The target was a DnaD domain-containing protein from Bacillaceae, possibly a single domain of it: MNLKNLSEEEKNLIYSADPFQMTQTILNSNLRGLEKISIESIKSMNLLPVEVVNVLLVYFYSEYAGQVYNRNDLKRLYHLWASAGIRTYEDALEMTERDIHSELGYRP

The starting binder was an antibody Fv: VH: QVQLVQSGAEVKKPGASVKVSCKAFGYTFTDAYMHWVRQAPGQGLEWVGWIDPGDGETNYAQKFQGRVTMTRDTSISTAYMELSRLRSDDTAVYYCARSADSSLLPGLIHYWGQGTMVTVSS VL: DIQMTQSPSSVSASVGDRVTIACRASQSVVTMLNWYQQRPGKAPQLLIYAASFLRKGVPSRFSGSGSGTDFTLTINSLQPEDFATYYCQQTLSSPYTFGGGTKLEIK

This is the structural model for those sequences.
């Protein structure tokens, strides 16, 4: 997924979509229970702007779409970005260049 | 400032081929898919296919598979659609239409060309 | 292929009326649904994307709603320039099929 050449409409989606709709769009599907639980847990935290959350969702679900993952992995990534001071769309984009398995402490 | 300018109207006989051009302005031609959509007189919109101008990859609706060929010339930022073995029911306005290259909103059409009328009559 | 069915096929309305146009998909398209407006003799123009997001510059009297298989386009307080044909389009999977259109005519 190429986040650097988004249309105005795609950027507006990132800046304003609810995390559930954003994830449905990334996956092109209704959400499994695993996605619902994972996303619900980060929606209540209110530490990151919505555009940063939506970039985080692209980053996570581009790798883990349709895969088994720990239900806390999304929340762990959220805390990682919050602790690192990621507060803008541009900061979030830079984070997506990292290997997500390494960020979550898994082997490549 | 995005603009798509199509070639002029064509009149063809059944069995012939037509090639419609679409010149892109105001953006990097290889950054976005080019779609083709047609509309028979008084009828609705029908998706024909897309081309990725970056590598030339195409995707056609099954109805047109084997009769349609989409190409591009990146040196002049121009996409082409060729439809062969024309029938009278291919009479339509043919639009080129730009969408974003990838990703979150595939198939979303931001900008349309002015349309090219292709008339197939004996 | 995903079939898109619009209803009604046409509607007559007066300036100031509220109009609702329906679009039904043969299978879930989640929220991957766009709405286009086509004025006579013109190319279509994007109005709404992702079911409910207005394109920049589209008047707020337009709104979209729905998910899954059932979608609506609503026009509040109809204006003279709104008399056109409206198309839904699914973009969940290729071919990116359009609905049959709804022609909105002045009463």

Binder residues carry H: or L: for the heavy or light chain, and target residues have no prefix. Numbering is sequential along each chain and follows no antibody scheme. All structures and effects on binding were computed, and none was tested by experiment.

The site lay on the helices and loops near the target's N terminus. From CDR-H3, H:Leu104 reached among Met1, Leu6, Glu10, Ile14 and Met22, while H:Leu105 lay against Glu9, Glu10 and Leu13. The acidic Glu8 and Glu9 formed salt bridges with L:Lys56 and L:Arg55, respectively. The light chain also covered a stretch from Asn12 through Gln21 to the loop at Asn28 and Ser29.

## Candidate 1

Given L:Leu92Lys, the binder was predicted to bind the target far better than the starting design. In CDR-L3, leucine had simply rested against Asn28. Lysine kept that contact and added hydrogen bonding, both through its own backbone and to the backbone of Asn28. A long, flexible residue with a polar tip plausibly suited this polar loop, outweighing the loss of H:Ser103's packing against Met1 and H:His110's hydrogen bond to Glu9. This candidate became the incumbent, the design on which further replacements were made.

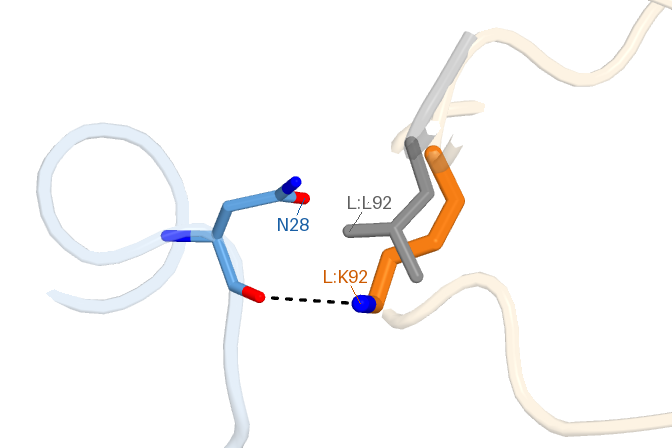
L:Leu92Lys beside Asn28, with the old side chain gray, the new one orange and the target blue. These views use one predicted model apiece and draw its polar contacts as dashes; some don't hold up in repeat predictions, and the text doesn't count them.

## Candidate 2

The model indicated that H:Ser102Asn + H:Leu104Ile + L:Lys92Phe greatly weakened the interface. In the incumbent, H:Ser102 hydrogen-bonded to Glu10, H:Leu104 sat in the hydrophobic patch around Met22, and L:Lys92 held Asn28. The candidate could not be placed reliably on the target, so its contacts were unknown and no single replacement could be blamed. None was kept.

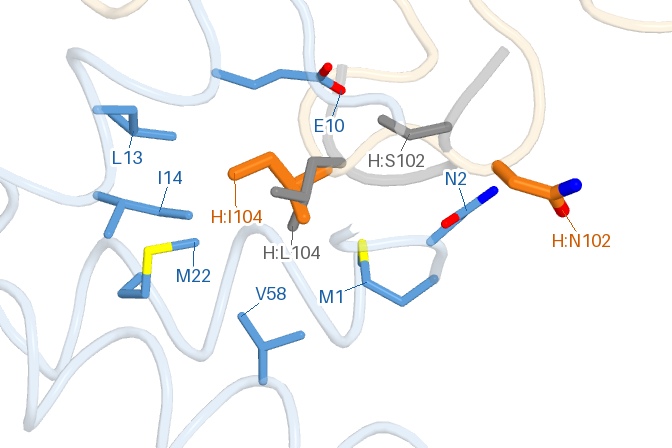
H:Leu104Ile and H:Ser102Asn, with target residues including Met1, Glu10, Ile14 and Met22.

## Candidate 3

With H:Ser102Gly + H:Leu104Val + L:Phe53Ile, predicted affinity fell steeply, and the incumbent stayed. No dependable structure of the complex emerged. Glycine lacked the hydroxyl of the serine that had bonded to Glu10, and valine had less reach than leucine into the hydrophobic patch. In CDR-L2, isoleucine removed a ring that had covered Leu13, Ser16 and Ala17. Any of these could have contributed.

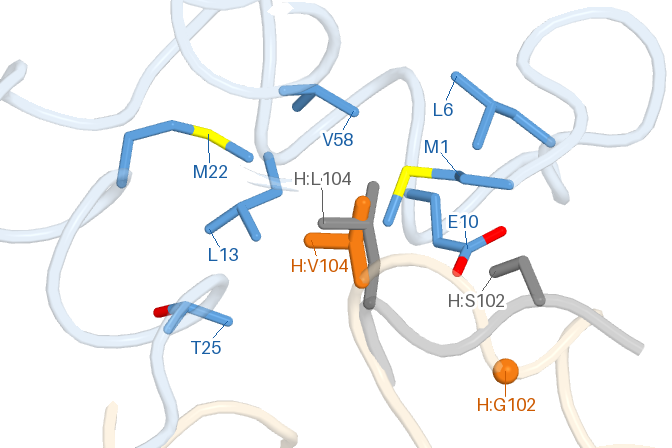
H:Leu104Val and H:Ser102Gly, with target residues including Met1, Leu6, Glu10 and Met22.

## Candidate 4

The L:Met32Thr + L:Lys92Thr variant was computed to bind less strongly than the incumbent and was dropped. L:Met32 in CDR-L1 had grazed Thr25 and Asn28, whereas threonine grazed only Asn28. L:Thr92 retained a hydrogen bond from its backbone to Asn28 but lost lysine's other interactions there, suggesting that it was too short. Elsewhere, L:Thr31 lost its hydrogen bond to Gln21, and H:Leu104 gained contact with Leu13.

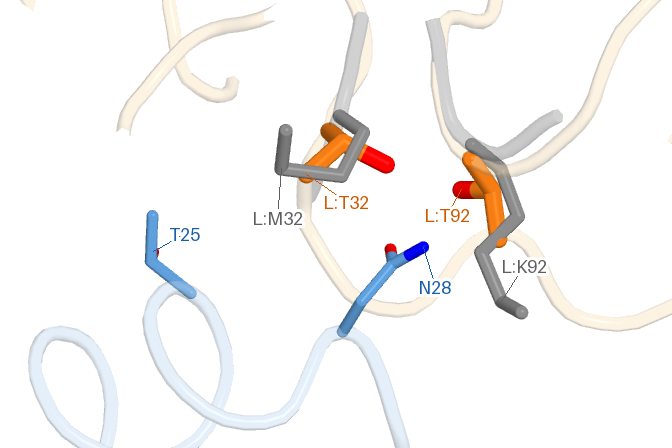
L:Lys92Thr and L:Met32Thr beside the target's Thr25 and Asn28.

## Candidate 5

After L:Tyr49Ile, the binder showed a large loss in predicted affinity relative to the incumbent. This framework tyrosine had leaned on Glu9 and hydrogen-bonded to both the Glu9 backbone and Asn12. With isoleucine, the binding arrangement became uncertain. Since nothing else changed, the loss belonged to this position, probably because isoleucine offered neither the ring's reach nor its hydroxyl. Tyrosine was retained.

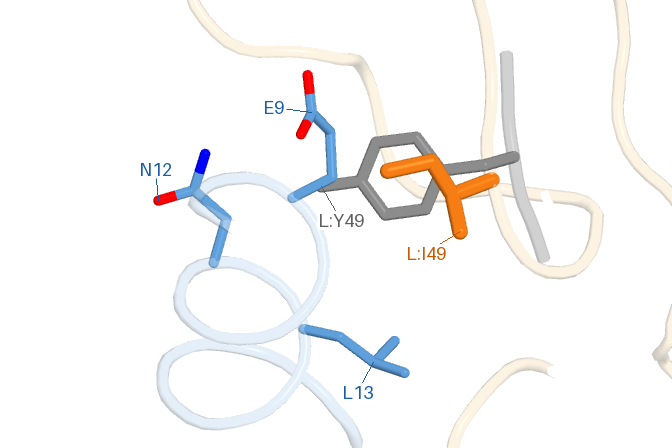
L:Tyr49Ile with the target's Glu9, Asn12 and Leu13.

## Candidate 6

When the binder took on H:Ala100Asn + H:His110Lys + L:Val30Leu, the result was an improvement in modelled binding. In CDR-H3, H:Ala100 had only brushed Glu10, while asparagine hydrogen-bonded to Ser7. H:His110 had made marginal contact with Ser7 and Glu9, while the positive lysine formed salt bridges with Glu8 and Glu9. In CDR-L1, the longer leucine shifted contact from Gln24 and Ser29 to Asn28, Ser29 and Asn30.

H:Leu104 also reached Ile26, although L:Arg55 lost its salt bridge to Glu9 and H:Leu105 its backbone hydrogen bond to Glu10. The gain could not be divided among the replacements, and all three passed into the new incumbent.

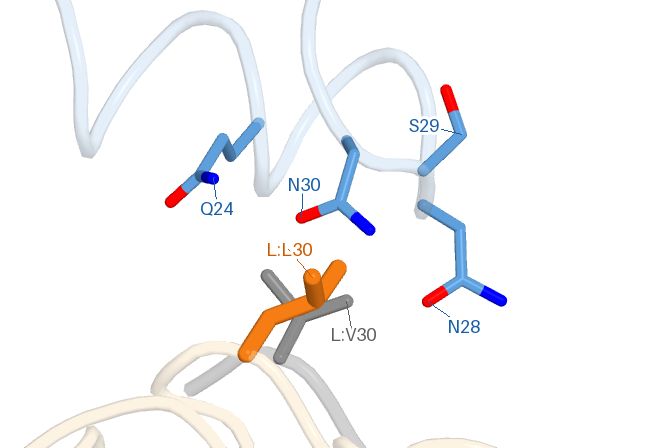
L:Val30Leu with the target's Gln24, Asn28, Ser29 and Asn30.

## Candidate 7

A binder given H:Leu105Asp was expected to bind far worse than the incumbent. The leucine had lain across Glu9, Glu10 and Leu13. The model found no convincing placement for the variant, but a likely explanation was that aspartate removed nonpolar surface and brought a negative charge close to the glutamates. Leucine stayed.

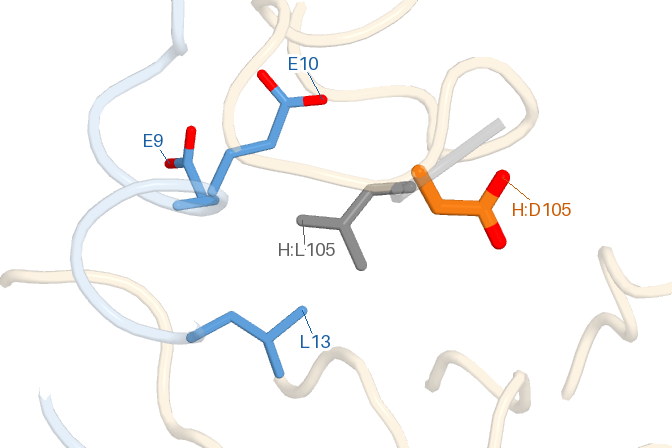
H:Leu105Asp laid onto the incumbent's pose, beside the target's Glu9, Glu10 and Leu13.

## Candidate 8

According to the model, H:Ser103Tyr + L:Phe53Tyr + L:Lys92Ser weakened the interface severely, and the set was discarded. H:Ser103 had scarcely reached Met1, whereas tyrosine met Met1 and Val58 and hydrogen-bonded to Ser62. L:Tyr53 kept Leu13 and bonded to Gln21, but gave up phenylalanine's contacts with Asn12, Ser16 and Ala17. L:Ser92 still hydrogen-bonded to Asn28, without lysine's packing.

In addition, H:Leu104 lost Met1, and the L:Ala50 backbone lost its bond to Gln21. New hydrogen bonds thus came with lost contacts, and the exchange appeared to be a poor one.

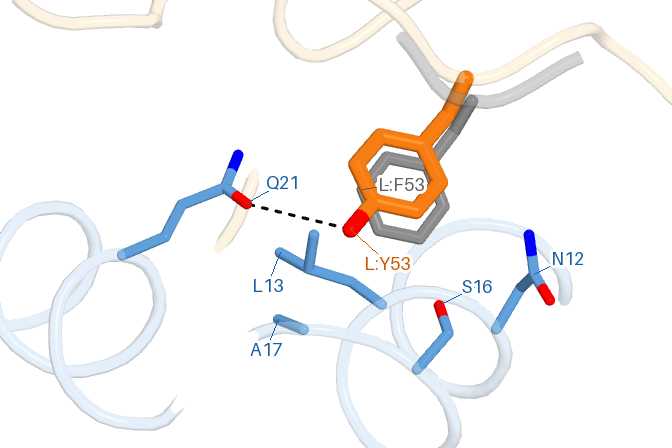
L:Phe53Tyr with the target's Asn12, Leu13, Ser16, Ala17 and Gln21.

## Candidate 9

With H:Leu104Lys + L:Tyr49His, computed affinity fell far below that of the incumbent, which remained in place. H:Leu104 had contacted Met1, Glu10, Met22, Thr25 and Ile26, a largely nonpolar setting that would presumably disfavor a buried charge. Histidine was shorter than the tyrosine that had spanned Glu9 and Asn12. The complex was too uncertain to reveal new contacts, and the two effects could not be separated.

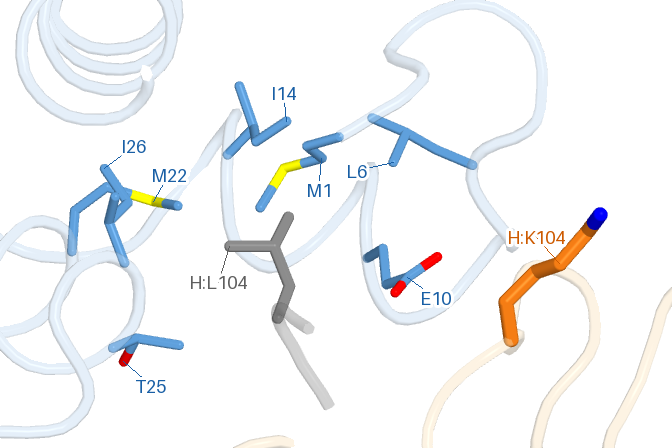
H:Leu104Lys laid onto the incumbent's pose, among target residues including Met1, Leu6, Ile14 and Met22.

## Candidate 10

Assessed for binding, the H:Lys110Arg + L:Leu30Asn + L:Lys92Ile variant was predicted to hold the target much less strongly than the incumbent. Arginine preserved the salt bridges to Glu8 and Glu9. L:Asn30 traded leucine's packing along Asn28, Ser29 and Asn30 for contact with Gln24 and a hydrogen bond to the Ser29 backbone. L:Ile92 kept only its backbone bond to Asn28. These changes suggested a looser grip on that loop, though no replacement was isolated. The candidate was set aside.

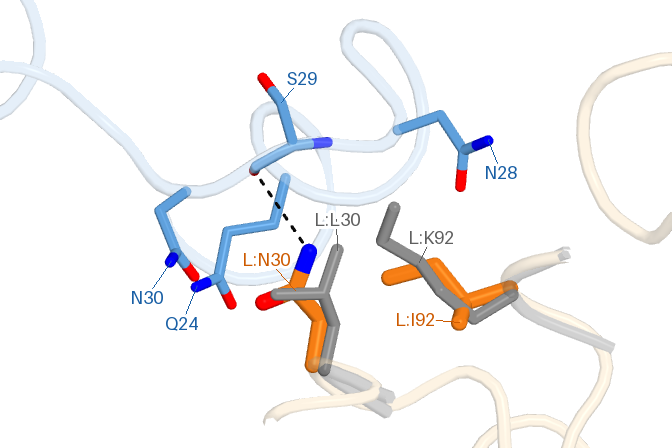
L:Leu30Asn and L:Lys92Ile with the target's Gln24, Asn28, Ser29 and Asn30.

## Candidate 11

After H:Ser103Trp, the binder showed approximate parity with the incumbent in predicted affinity. Serine had only skimmed Met1, while the large indole lay against Met1, Ile26 and Val58. However, neighboring H:Leu104 lost its own contact with Met1, which may have offset the added surface. Serine was carried forward.

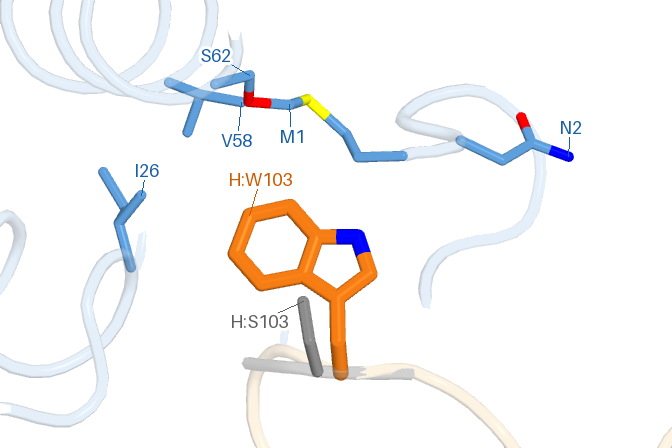
H:Ser103Trp with target residues including Met1, Ile26 and Val58.

## Candidate 12

Taking on H:Leu105Pro resulted in a large loss of modelled binding, so the incumbent stood. Leucine had covered Glu9, Glu10 and Leu13, and the proline variant yielded no trustworthy complex. Proline has a compact ring, lacks a backbone NH and restricts backbone angles, so it could have both reduced packing and distorted CDR-H3.

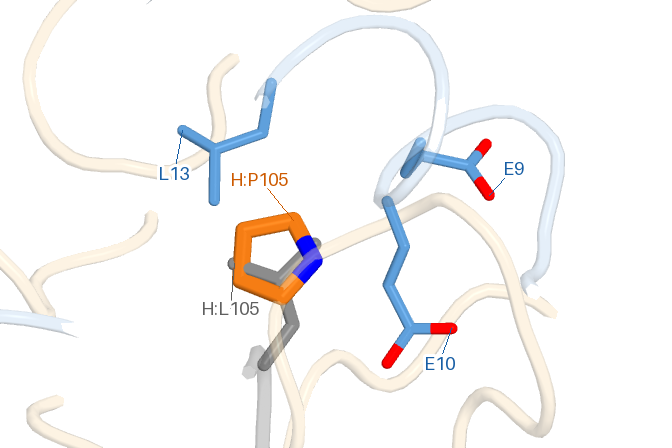
H:Leu105Pro superimposed on the incumbent's pose, with the target's Glu9, Glu10 and Leu13.

## Candidate 13

Given H:Leu105Asp + L:Leu30Asp, the binder was predicted to bind far worse, and neither replacement was kept. Short, charged side chains replaced the leucines that had met Glu9, Glu10 and Leu13 on one side of the site and the Asn28 loop on the other. The model could not settle on a binding mode. Because H:Leu105Asp had been very damaging alone, this result said little about L:Leu30Asp.

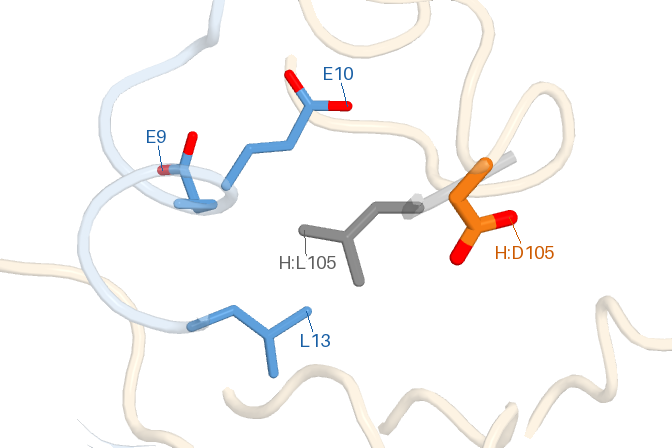
H:Leu105Asp overlaid on the incumbent's pose, near the target's Glu9, Glu10 and Leu13.

## Candidate 14

In the model, H:Leu104His + H:Leu105His left the interface much weaker than the incumbent's. Together the leucines had covered a surface including Met1, Leu13, Met22 and Ile26. Flat, polar imidazole rings probably matched it poorly, although no reliable structure was available to confirm this. Both leucines remained.

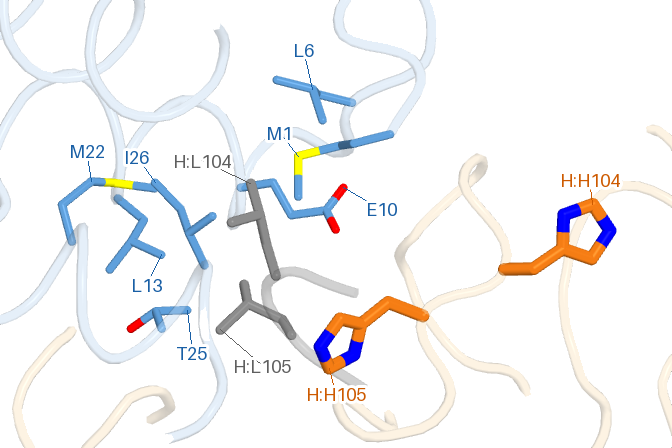
H:Leu104His and H:Leu105His laid onto the incumbent's pose, with target residues including Met1, Glu10, Leu13 and Met22.

## Candidate 15

With H:Leu104Ile + H:Lys110Tyr + L:Phe53Tyr, expected affinity dropped sharply, leaving the incumbent unchanged. Isoleucine kept Met1, Glu10 and Met22 but lost Thr25 and Ile26. H:Tyr110 lay against Ser7 and Glu9 and hydrogen-bonded to Ser7, in place of lysine's salt bridges. L:Tyr53 again bonded to Gln21 while its packing narrowed to Leu13, and Gln21 lost its bond to L:Ala50 and its packing with L:Thr31. The resemblance to candidate 8 cast suspicion on the added hydroxyl at L:53, but it was never tested alone.

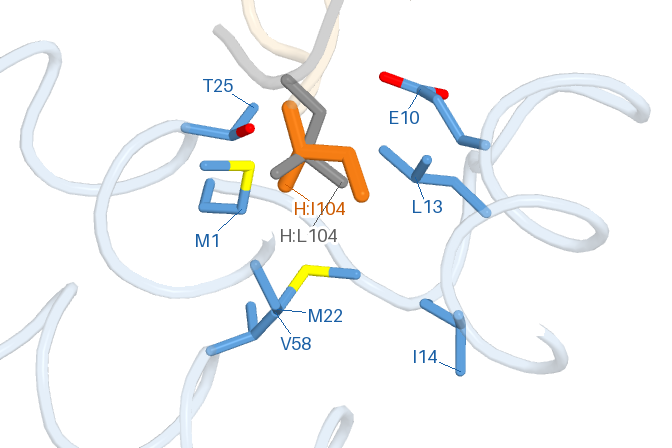
H:Leu104Ile with target residues including Met1, Glu10, Met22 and Thr25.

## Candidate 16

The H:Ser102Lys + H:Lys110His variant was computed to bind more strongly than the incumbent and replaced it. H:Lys102 gave up serine's hydrogen bond and packing with Glu10 and only grazed Met1 and Asn2. Histidine, the starting residue at H:110, exchanged the salt bridges for a hydrogen bond to Ser7, while resting against Ser7 and Glu9.

These direct contacts did not readily explain the gain, which may have come from the neighbors. H:Asn100 left Ser7 to hydrogen-bond with Glu10 and the Asn5 backbone, and H:Ser103 also bonded to Glu10. Meanwhile, H:Leu104 lost Ile26 and H:Leu105 lost Glu9.

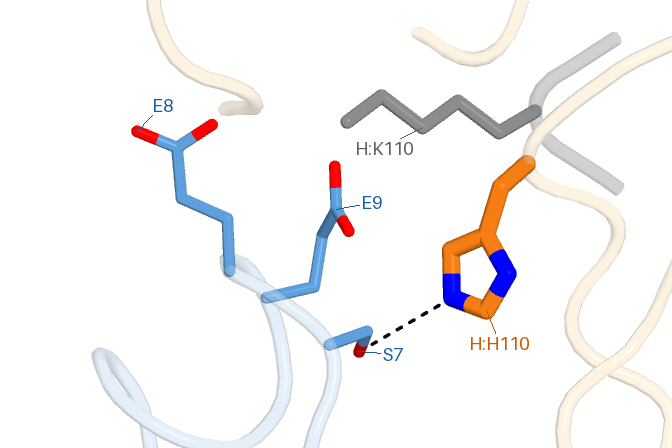
H:Lys110His beside the target's Ser7, Glu8 and Glu9.

## Candidate 17

After L:Tyr49His, the binder showed a steep predicted loss in affinity relative to the incumbent. Tyrosine had pressed against Glu9 and bonded to its backbone and to Asn12, whereas the variant's position on the target was unresolved. Histidine is aromatic and can form hydrogen bonds, yet it fared poorly, as isoleucine had. The position therefore seemed to need tyrosine's length and hydroxyl placement, and tyrosine stayed.

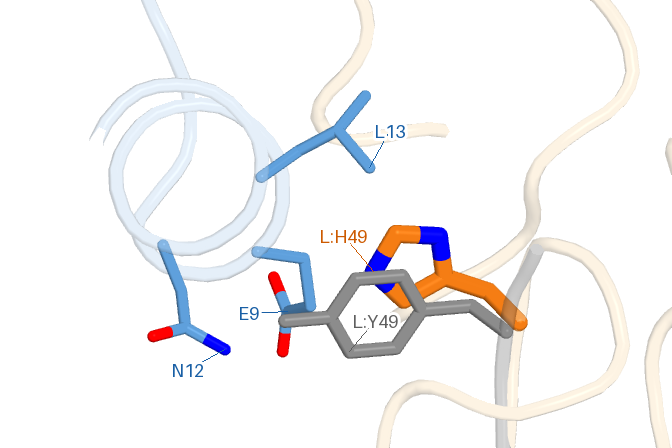
L:Tyr49His laid onto the incumbent's pose, with the target's Glu9, Asn12 and Leu13.

## Candidate 18

When the binder took on H:Leu104Ile, the result was essentially no change in predicted binding. Isoleucine preserved leucine's contacts with Met1, Leu6, Glu10, Ile14 and Met22, kept the backbone hydrogen bond to Glu10, and also reached Leu3. This tolerance suggested that the accompanying replacements drove the losses in candidates 2 and 15, although those were built on different incumbents. Leucine was retained.

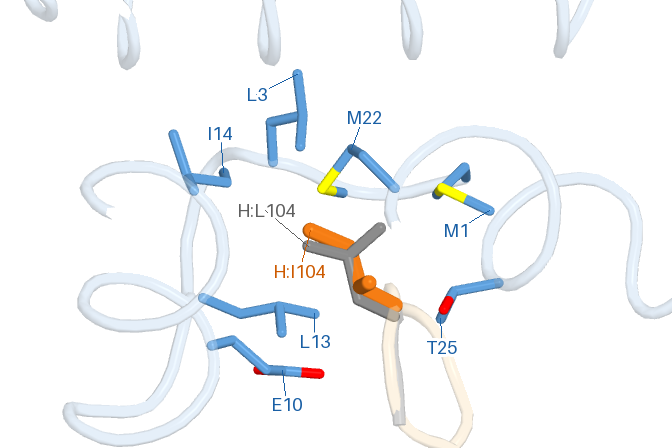
H:Leu104Ile with target residues including Met1, Leu3, Ile14 and Met22.

## What the predictions favored

The best design was candidate 16, with a confidently modelled interface and far better predicted binding than the start. It differed from the start by H:Ala100Asn + H:Ser102Lys + L:Val30Leu + L:Leu92Lys.

Its sequence was: VH: QVQLVQSGAEVKKPGASVKVSCKAFGYTFTDAYMHWVRQAPGQGLEWVGWIDPGDGETNYAQKFQGRVTMTRDTSISTAYMELSRLRSDDTAVYYCARSNDKSLLPGLIHYWGQGTMVTVSS VL: DIQMTQSPSSVSASVGDRVTIACRASQSVLTMLNWYQQRPGKAPQLLIYAASFLRKGVPSRFSGSGSGTDFTLTINSLQPEDFATYYCQQTKSSPYTFGGGTKLEIK

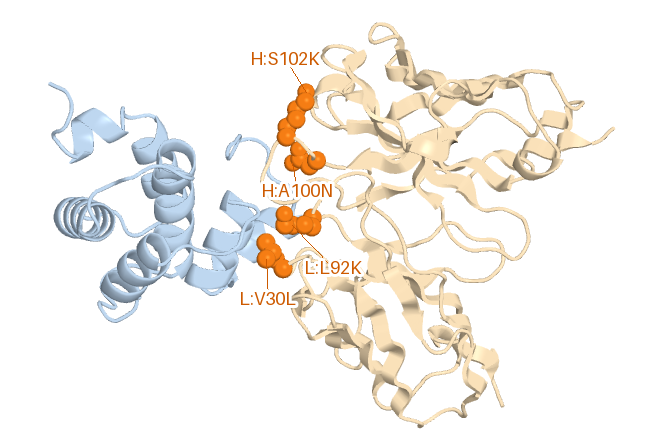
The whole final complex, with the target pale blue, the binder pale orange and side chains that differ from the start as orange spheres.

The predictions favored aliphatic side chains in CDR-H3: leucine or isoleucine at H:104 for the patch of Met1, Leu6, Ile14 and Met22, and leucine at H:105 against Leu13. Around them, the best design offered hydrogen bonds from H:Asn100 and H:Ser103 to Glu10 and from H:His110 to Ser7. L:Lys56 and L:Arg55 supplied positive partners for Glu8 and Glu9, and further salt bridges from H:110 were dispensable.

On the light chain, the clearest preferences were tyrosine at L:49, reaching Glu9 and Asn12, and lysine at L:92, holding Asn28. Phenylalanine at L:53 and leucine at L:30 also appeared favorable, though that evidence came only from combined replacements.

The predictions argued against aspartate or proline at H:105 and shorter side chains at L:49. Less directly, they disfavored charged or polar residues at H:104 and short or nonpolar ones at L:92. Extra bulk at H:103 brought no predicted benefit, even though it covered more of the target.